User: Which surface of LptB, the ATP-binding protein of lipopolysaccharide export, does this nanobody cover?

Target: MNESIVEFEGVYKKFGDKEVFKDLNINIPKGKIVGLLGPNGSGKTTMIKMINGLTQCDKGKVKINGLKPSVKTKEIISYLPDRNHLNEDMRVKEVLKFFSDFYKDFDMKKAKDMIKNLNLDINEKIKSMSKGTKEKVALILVMSRNVKLYILDEPIGGVDPASRAYIIKTILKNYNEDSTLLISTHLINEIENICDEVIIISNGKIILKGEVDDIRENKGMSIDALFKEEFKC

Starting nanobody: QVQLQESGGGLVQPGGSLRLSCAASGDVFSIYQMGWYRQSPGKQRELVATITSDGRTDHVYSVKGRFTISRENAKNAWYLQMNSLKPEDTGVYYCHALLYLGIESWGQGTQVTVSS

Predicted starting complex, target first:
Amino acid sequence: MNESIVEFEGVYKKFGDKEVFKDLNINIPKGKIVGLLGPNGSGKTTMIKMINGLTQCDKGKVKINGLKPSVKTKEIISYLPDRNHLNEDMRVKEVLKFFSDFYKDFDMKKAKDMIKNLNLDINEKIKSMSKGTKEKVALILVMSRNVKLYILDEPIGGVDPASRAYIIKTILKNYNEDSTLLISTHLINEIENICDEVIIISNGKIILKGEVDDIRENKGMSIDALFKEEFKC
Amino acid sequence: QVQLQESGGGLVQPGGSLRLSCAASGDVFSIYQMGWYRQSPGKQRELVATITSDGRTDHVYSVKGRFTISRENAKNAWYLQMNSLKPEDTGVYYCHALLYLGIESWGQGTQVTVSS
Repeated sequence: MNESIVEFEGVYKKFGDKEVFKDLNINIPKGKIVGLLGPNGSGKTTMIKMINGLTQCDKGKVKINGLKPSVKTKEIISYLPDRNHLNEDMRVKEVLKFFSDFYKDFDMKKAKDMIKNLNLDINEKIKSMSKGTKEKVALILVMSRNVKLYILDEPIGGVDPASRAYIIKTILKNYNEDSTLLISTHLINEIENICDEVIIISNGKIILKGEVDDIRENKGMSIDALFKEEFKC
Repeated sequence: QVQLQESGGGLVQPGGSLRLSCAASGDVFSIYQMGWYRQSPGKQRELVATITSDGRTDHVYSVKGRFTISRENAKNAWYLQMNSLKPEDTGVYYCHALLYLGIESWGQGTQVTVSS
């Protein structure tokens, strides 16, 4: 039985003269909440794009549930990118219907429950919403799918501090409990208590990987404190 | 919804060139990334090149220096210029649009055959 949902084996990636990855090796376990942590520019978004089949490595292998990234692997992934562009002319209810028609695994009841719990107006047009409200709608769409891998790129980075707890709670309540949740963020203190494991990446290299409880015990400090010490911030 | 139509495929000798075109219609404002994929006989569909709405391009290693993706926003179209074609480039080429939150649209495909 393969215990990993994502495997990178000897992965290289370069954009022009910029080397993003040099011999990157990493596994992401099945059925866990995994924090992908690191400073901006560390390679987090490129890694996520490779998992989603939106870019390819130059050398090495990337496997998603044992398969190369493909149309088939995209069917088991629900992805919240760092920036998204919802159709500004649609109302929330129309966006929900569009996603329900497109994705067979979309759970409309779950989506409507999240709309209610986040105090959103199902009849409102996307263009009338603040940036933070648009991010909440995007999160609802992603979390309303029933998939094996949820990938959330900076889900709380654009959200005011008062709303972050609600966003995290919404994520935890609504993901498929047997699935893997990969959360990419620089806001480590906000998510480290919900993660089973963390991966800290810098300059395309894995600095630290392991179970949160083991790391805290062995190092005698929080993940956030470790990050600040490592990167002098 | 977004509808995509490819054109420009055909038969060409090794070392030759082809230019593929993709025309998009429908809700084209939702397109966040445009691209080309190909499927060789007996293989899965694979990425060839992408271009974002802000113009950033990426090409897979096997086609770098030979293929160039470009776009023409006024026409809601994008292109794949394929130079120095090799037999291993043979396959069905699909234009691809990535819409927000992972929704994708695909063309019907256009056959490219590189044979002496």

Advisor: It covers a hydrophobic patch around target Phe99 and Tyr103, the loop bearing His85, and a flank with Lys13 and Lys74. Numbering is sequential along each chain, not by antibody convention. Every structure and binding effect here is computed rather than measured.

User: Binder Ile103 contacts target Phe98, Phe99, Phe102 and Tyr103, and Glu104 pairs with target Lys74. Does I103F/E104D weaken or strengthen binding?

Advisor: It weakens predicted binding, and no reliable pose emerges. Phenylalanine may be too bulky, or aspartate too short.

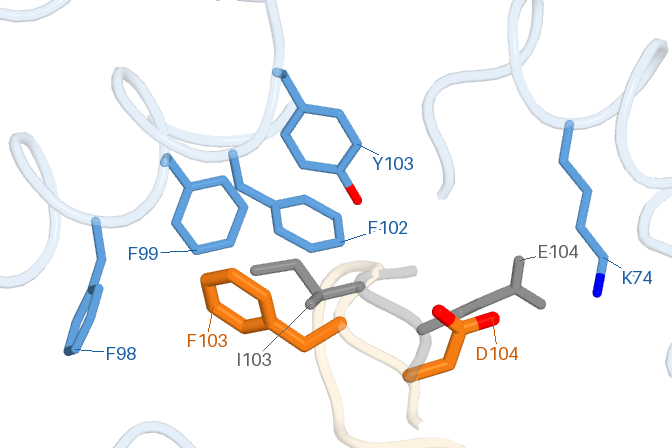
I103F/E104D by target Lys74 and Phe102, with old side chains gray, new ones orange and target residues blue. Dashes in these pictures mark polar contacts in a single prediction; a bond that most other predictions lack is treated as absent in the text.

User: Binder Tyr32 and Ser53 make no steady contact. Say we introduce Y32I/S53R: gain, loss or no real change?

Advisor: A predicted gain, making this the baseline. Both new residues and binder Phe29 meet target His85, so fuller coverage of that loop probably helps.

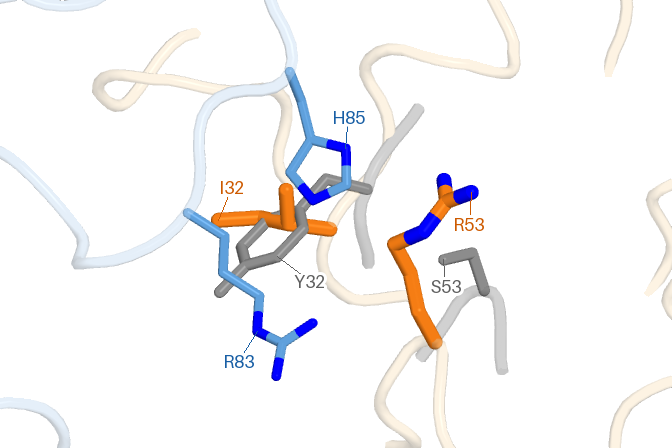
Y32I/S53R by target Arg83 and His85.

User: Binder Asp58 salt-bridges target Lys13, touches Phe15 and hydrogen-bonds to Thr55, while binder Tyr100 lies along the His85 loop. Summarise the consequence of D58A/Y100R.

Advisor: Greatly reduced predicted binding, with no dependable pose. Losing either the salt bridge or the ring could explain it.

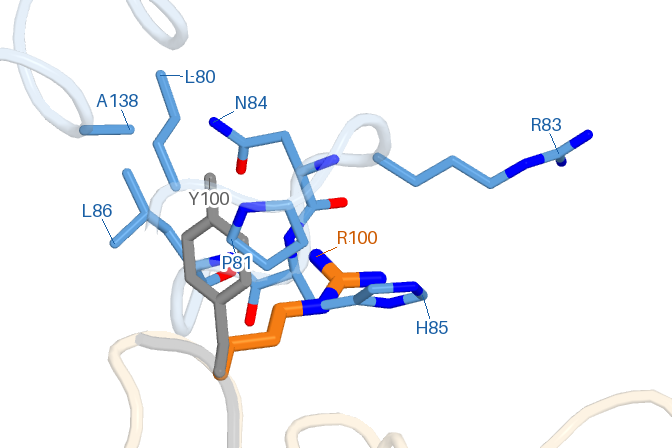
Y100R overlaid on the earlier pose, by target Arg83 and His85.

User: Binder Ile32 touches target His85. How is binding affected by reverting it with I32Y?

Advisor: Negatively, in the prediction, and the pose becomes uncertain. Isoleucine seems to fit better in this baseline, though the contacts don't say why.

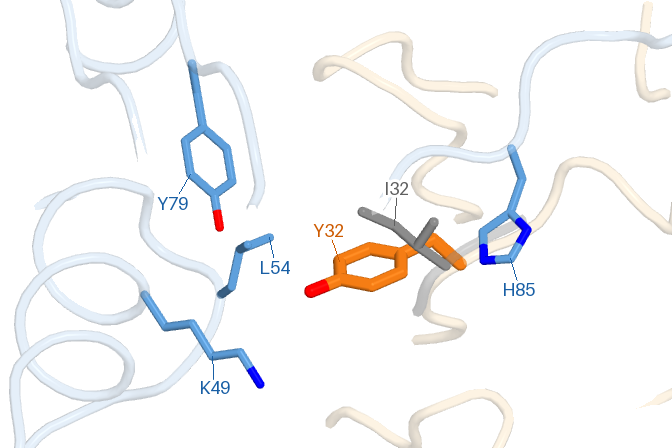
I32Y by target Tyr79 and His85.

User: Binder Leu101 sits among target Leu80, Phe99, Ala138, Leu141 and Val142, and Ile103 against the target's aromatic cluster. How would you describe the impact of L101F/I103V?

Advisor: Strongly negative, as modelled, with no settled pose. Phenylalanine may overfill the pocket, or valine may cover too little.

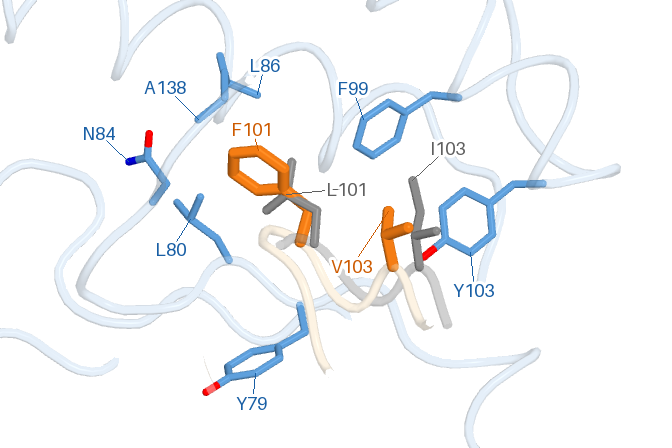
L101F/I103V by target Leu80, Phe99 and Tyr103.

User: Back to binder Asp58, by target Lys13, and Tyr100, on the target's His85 loop. Does D58L/Y100N weaken or strengthen binding?

Advisor: It sharply weakens predicted binding, leaving the placement unclear. The lost charge and lost aromatic surface are both plausible causes.

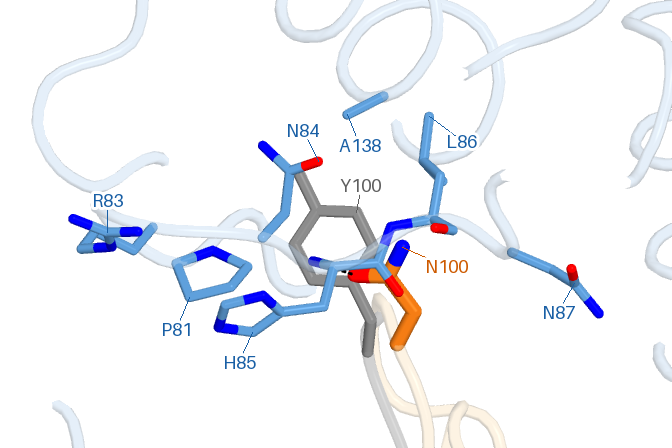
Y100N by target Asn84, His85 and Leu86.

User: Besides touching the aromatic cluster, binder Ile103 makes a backbone hydrogen bond to target Tyr103. Say we introduce I103P: gain, loss or neither?

Advisor: A computed gain, and it joins the baseline. Proline, lacking an amide hydrogen, loses that bond but touches the same rings. It may stiffen CDR3 in a suitable shape.

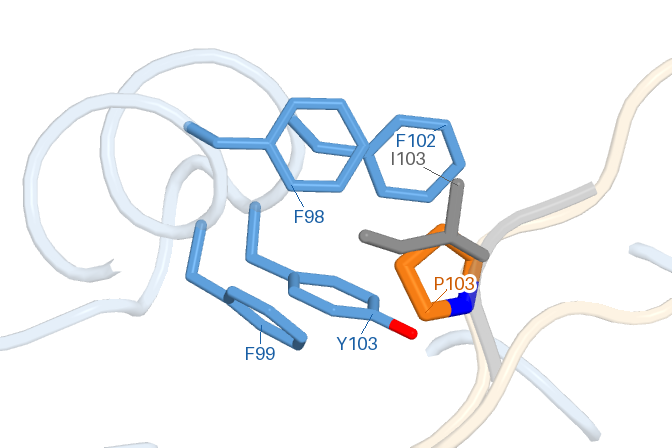
I103P by target Phe98, Phe99, Phe102 and Tyr103.

User: Binder Thr50 grazes target Leu54, and Asp58 pairs with target Lys13. Summarise the consequence of T50I/D58N.

Advisor: Much reduced binding is expected, without a trustworthy pose. Asparagine cannot form the salt bridge, and isoleucine might crowd its neighbours.

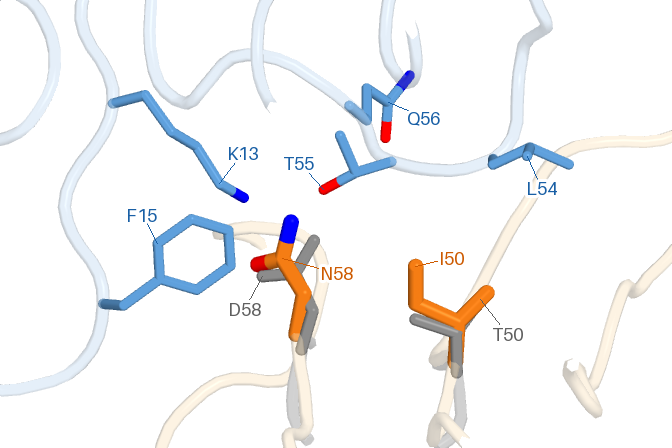
T50I/D58N overlaid on the earlier pose, by target Lys13 and Leu54.

User: Binder Phe29 touches target His85, while Tyr100 spans that loop and hydrogen-bonds to target Asn84. How is binding affected by F29V/Y100S?

Advisor: Negatively, by prediction. Val29 still touches His85 and Ser100 bonds to its backbone, but serine misses target Pro81, Arg83, Leu86 and Ala138. Binder Asp27 and Ser30 also lose hydrogen bonds. Thinner loop coverage probably outweighs contacts gained elsewhere.

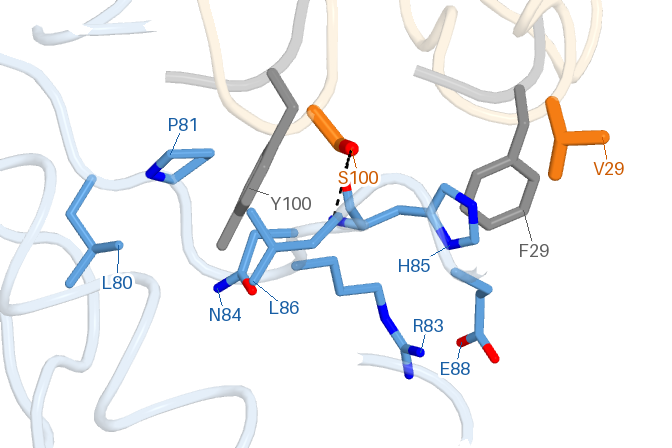
F29V/Y100S by target Pro81, Asn84 and His85.

User: Binder Arg53 rests on target His85, and Gly102's backbone bonds to target Tyr103. How would you describe the impact of R53S/G102L?

Advisor: Very negative, as computed, with no clear pose. The loop may need glycine's small size or backbone freedom, though losing arginine could contribute.

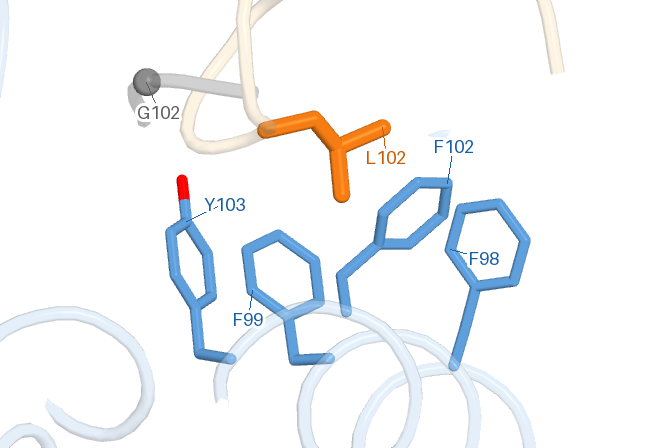
G102L by target Phe99 and Tyr103.

User: Binder Tyr100 covers the target's His85 loop, and Glu104 pairs with target Lys74. Does Y100I/E104V weaken or strengthen binding?

Advisor: It greatly weakens modelled binding, and the pose is unresolved. Neither side chain can make its predecessor's polar interaction, which may be why.

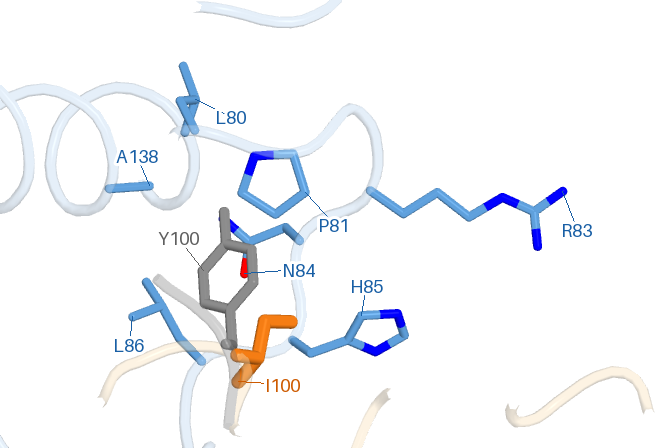
Y100I overlaid on the earlier pose, by target Asn84 and His85.

User: Binder Asp58 engages target Lys13, and Leu98 touches target Leu54. Suppose we make D58T/L98F: gain, loss or neither?

Advisor: A large predicted loss, with no reliable placement. The missing charge is again a suspect, but phenylalanine's effect can't be separated from it.

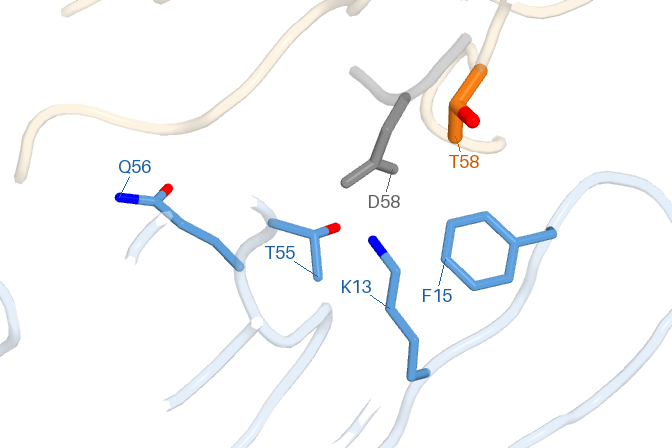
D58T by target Lys13, Phe15 and Thr55.

User: Binder Ile32 contacts target His85, and Leu98 target Leu54. Summarise the consequence of I32Y/L98Y.

Advisor: Greatly enhanced predicted binding, and both edits enter the baseline. Tyr32 touches target Pro81 and His85, Tyr98 stays on Leu54, and binder Leu101 loses its backbone bond to target Tyr103. The rings may fill the interface better. Since I32Y alone hurt earlier, its value may depend on binder Tyr98 or Pro103, or Tyr98 may outweigh its cost.

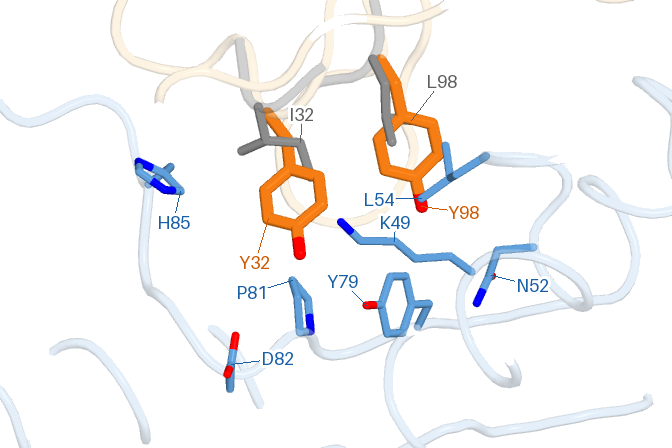
I32Y/L98Y by target Leu54, Pro81 and His85.

User: Binder Asp58 still meets target Lys13, Phe15 and Thr55. How is binding affected by D58N alone?

Advisor: Very negatively, in the prediction. Asparagine keeps the Thr55 hydrogen bond but loses the salt bridge and the Phe15 contact. Its size is nearly the same, which points to charge and fits every other replacement here.

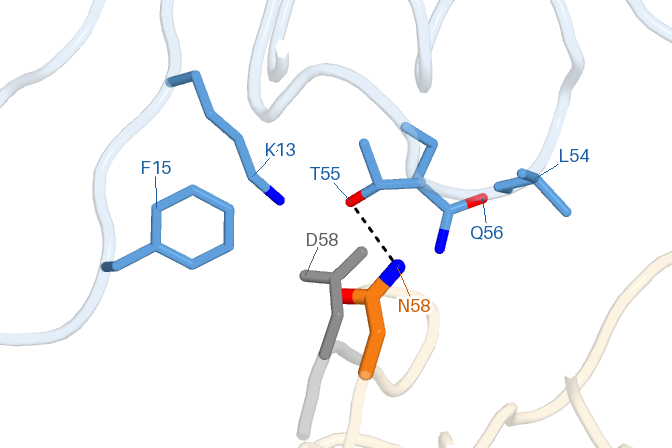
D58N by target Lys13, Phe15 and Thr55.

User: Binder Tyr98 lies against target Leu54. How would you describe the impact of Y98R?

Advisor: Strongly negative, as modelled. Arginine keeps that contact and bonds to target Asn52's backbone, but approaches target Lys74, where repulsion is likely. Binder Phe29 and Gln33 also lose interactions.

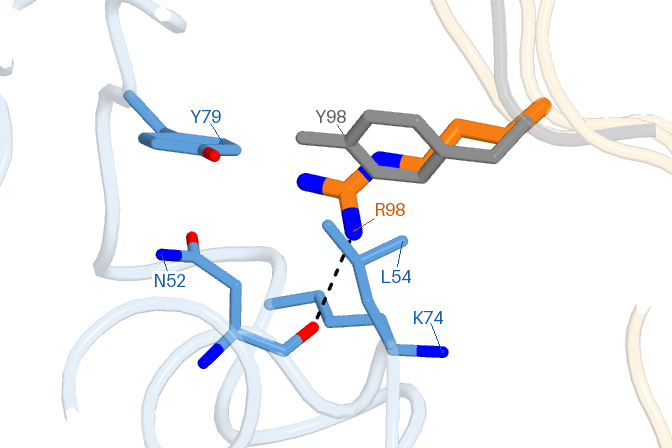
Y98R by target Asn52, Leu54 and Lys74.

User: Binder Thr52 brushes target Lys49, and Pro103 sits on the aromatic cluster. Does T52Q/P103L weaken or strengthen binding?

Advisor: It weakens predicted binding substantially, although Gln52 bonds to Lys49 and Leu103 touches the same rings. Binder Tyr100 loses its bond to target Asn84, and Phe29 leaves target Leu86. Proline's rigidity may be missed, but glutamine could share the blame.

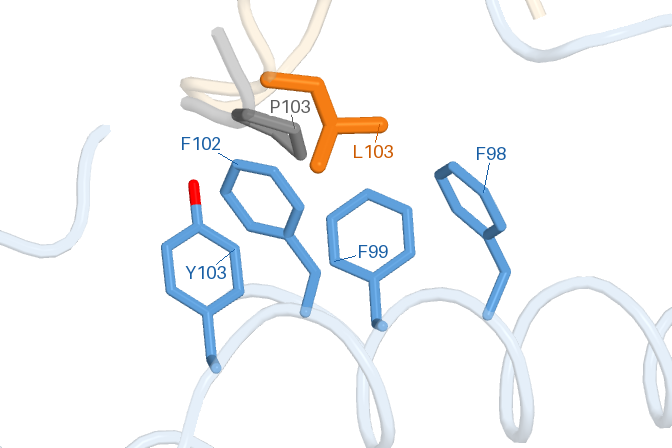
P103L by target Phe98, Phe99, Phe102 and Tyr103.

User: Binder Arg53 touches target His85, and Glu104 salt-bridges target Lys74. Say we introduce R53L/E104Q: gain, loss or no real change?

Advisor: A predicted loss. Both residues still touch their partners, but the salt bridge is gone, a plausible cause alongside rearranged hydrogen bonds at His85.

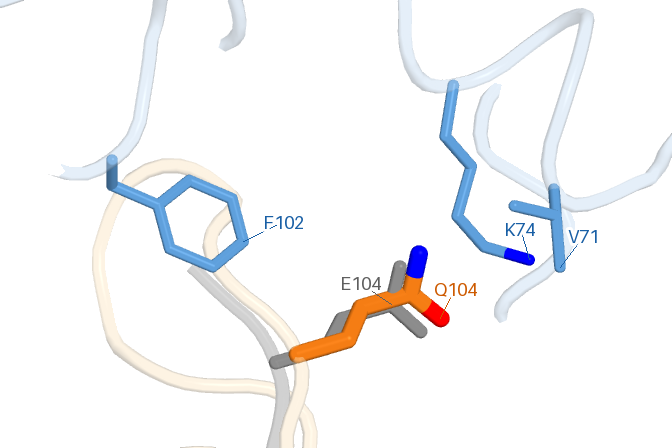
E104Q by target Val71, Lys74 and Phe102.

User: Which design comes out best?

Advisor: The one carrying S53R/L98Y/I103P, with position 32 back to tyrosine. It is predicted to bind far better than the start, with a confidently modelled interface.

Its sequence: QVQLQESGGGLVQPGGSLRLSCAASGDVFSIYQMGWYRQSPGKQRELVATITRDGRTDHVYSVKGRFTISRENAKNAWYLQMNSLKPEDTGVYYCHAYLYLGPESWGQGTQVTVSS

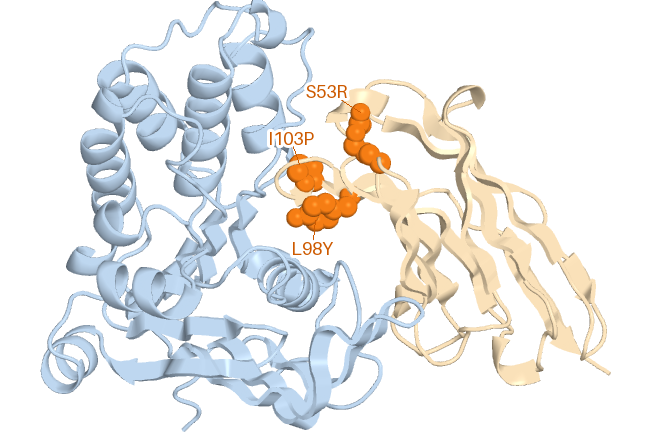
The whole complex, with the target pale blue, the binder pale orange and side chains that differ from the start as orange spheres.

User: What does this target want from a binder?

Advisor: The predictions favor a hydrophobic centre flanked by acids. Binder Asp58, facing target Lys13, has the clearest support. Glu104, facing target Lys74, looks useful too, though it changes only in paired edits.

In the binder's CDR3, they favor Tyr98 on target Leu54, Tyr100 along the target's His85 loop, Leu101 in the hydrophobic pocket, a small Gly102 and a rigid Pro103 against the aromatic cluster. The evidence for positions 100 to 102 is also from paired edits. Binder Phe29, Tyr32 and Arg53 complete the cover around target His85.

The predictions argue against neutralising those acids, placing a positive charge at 98, removing the ring at 100, or enlarging 101 or 102.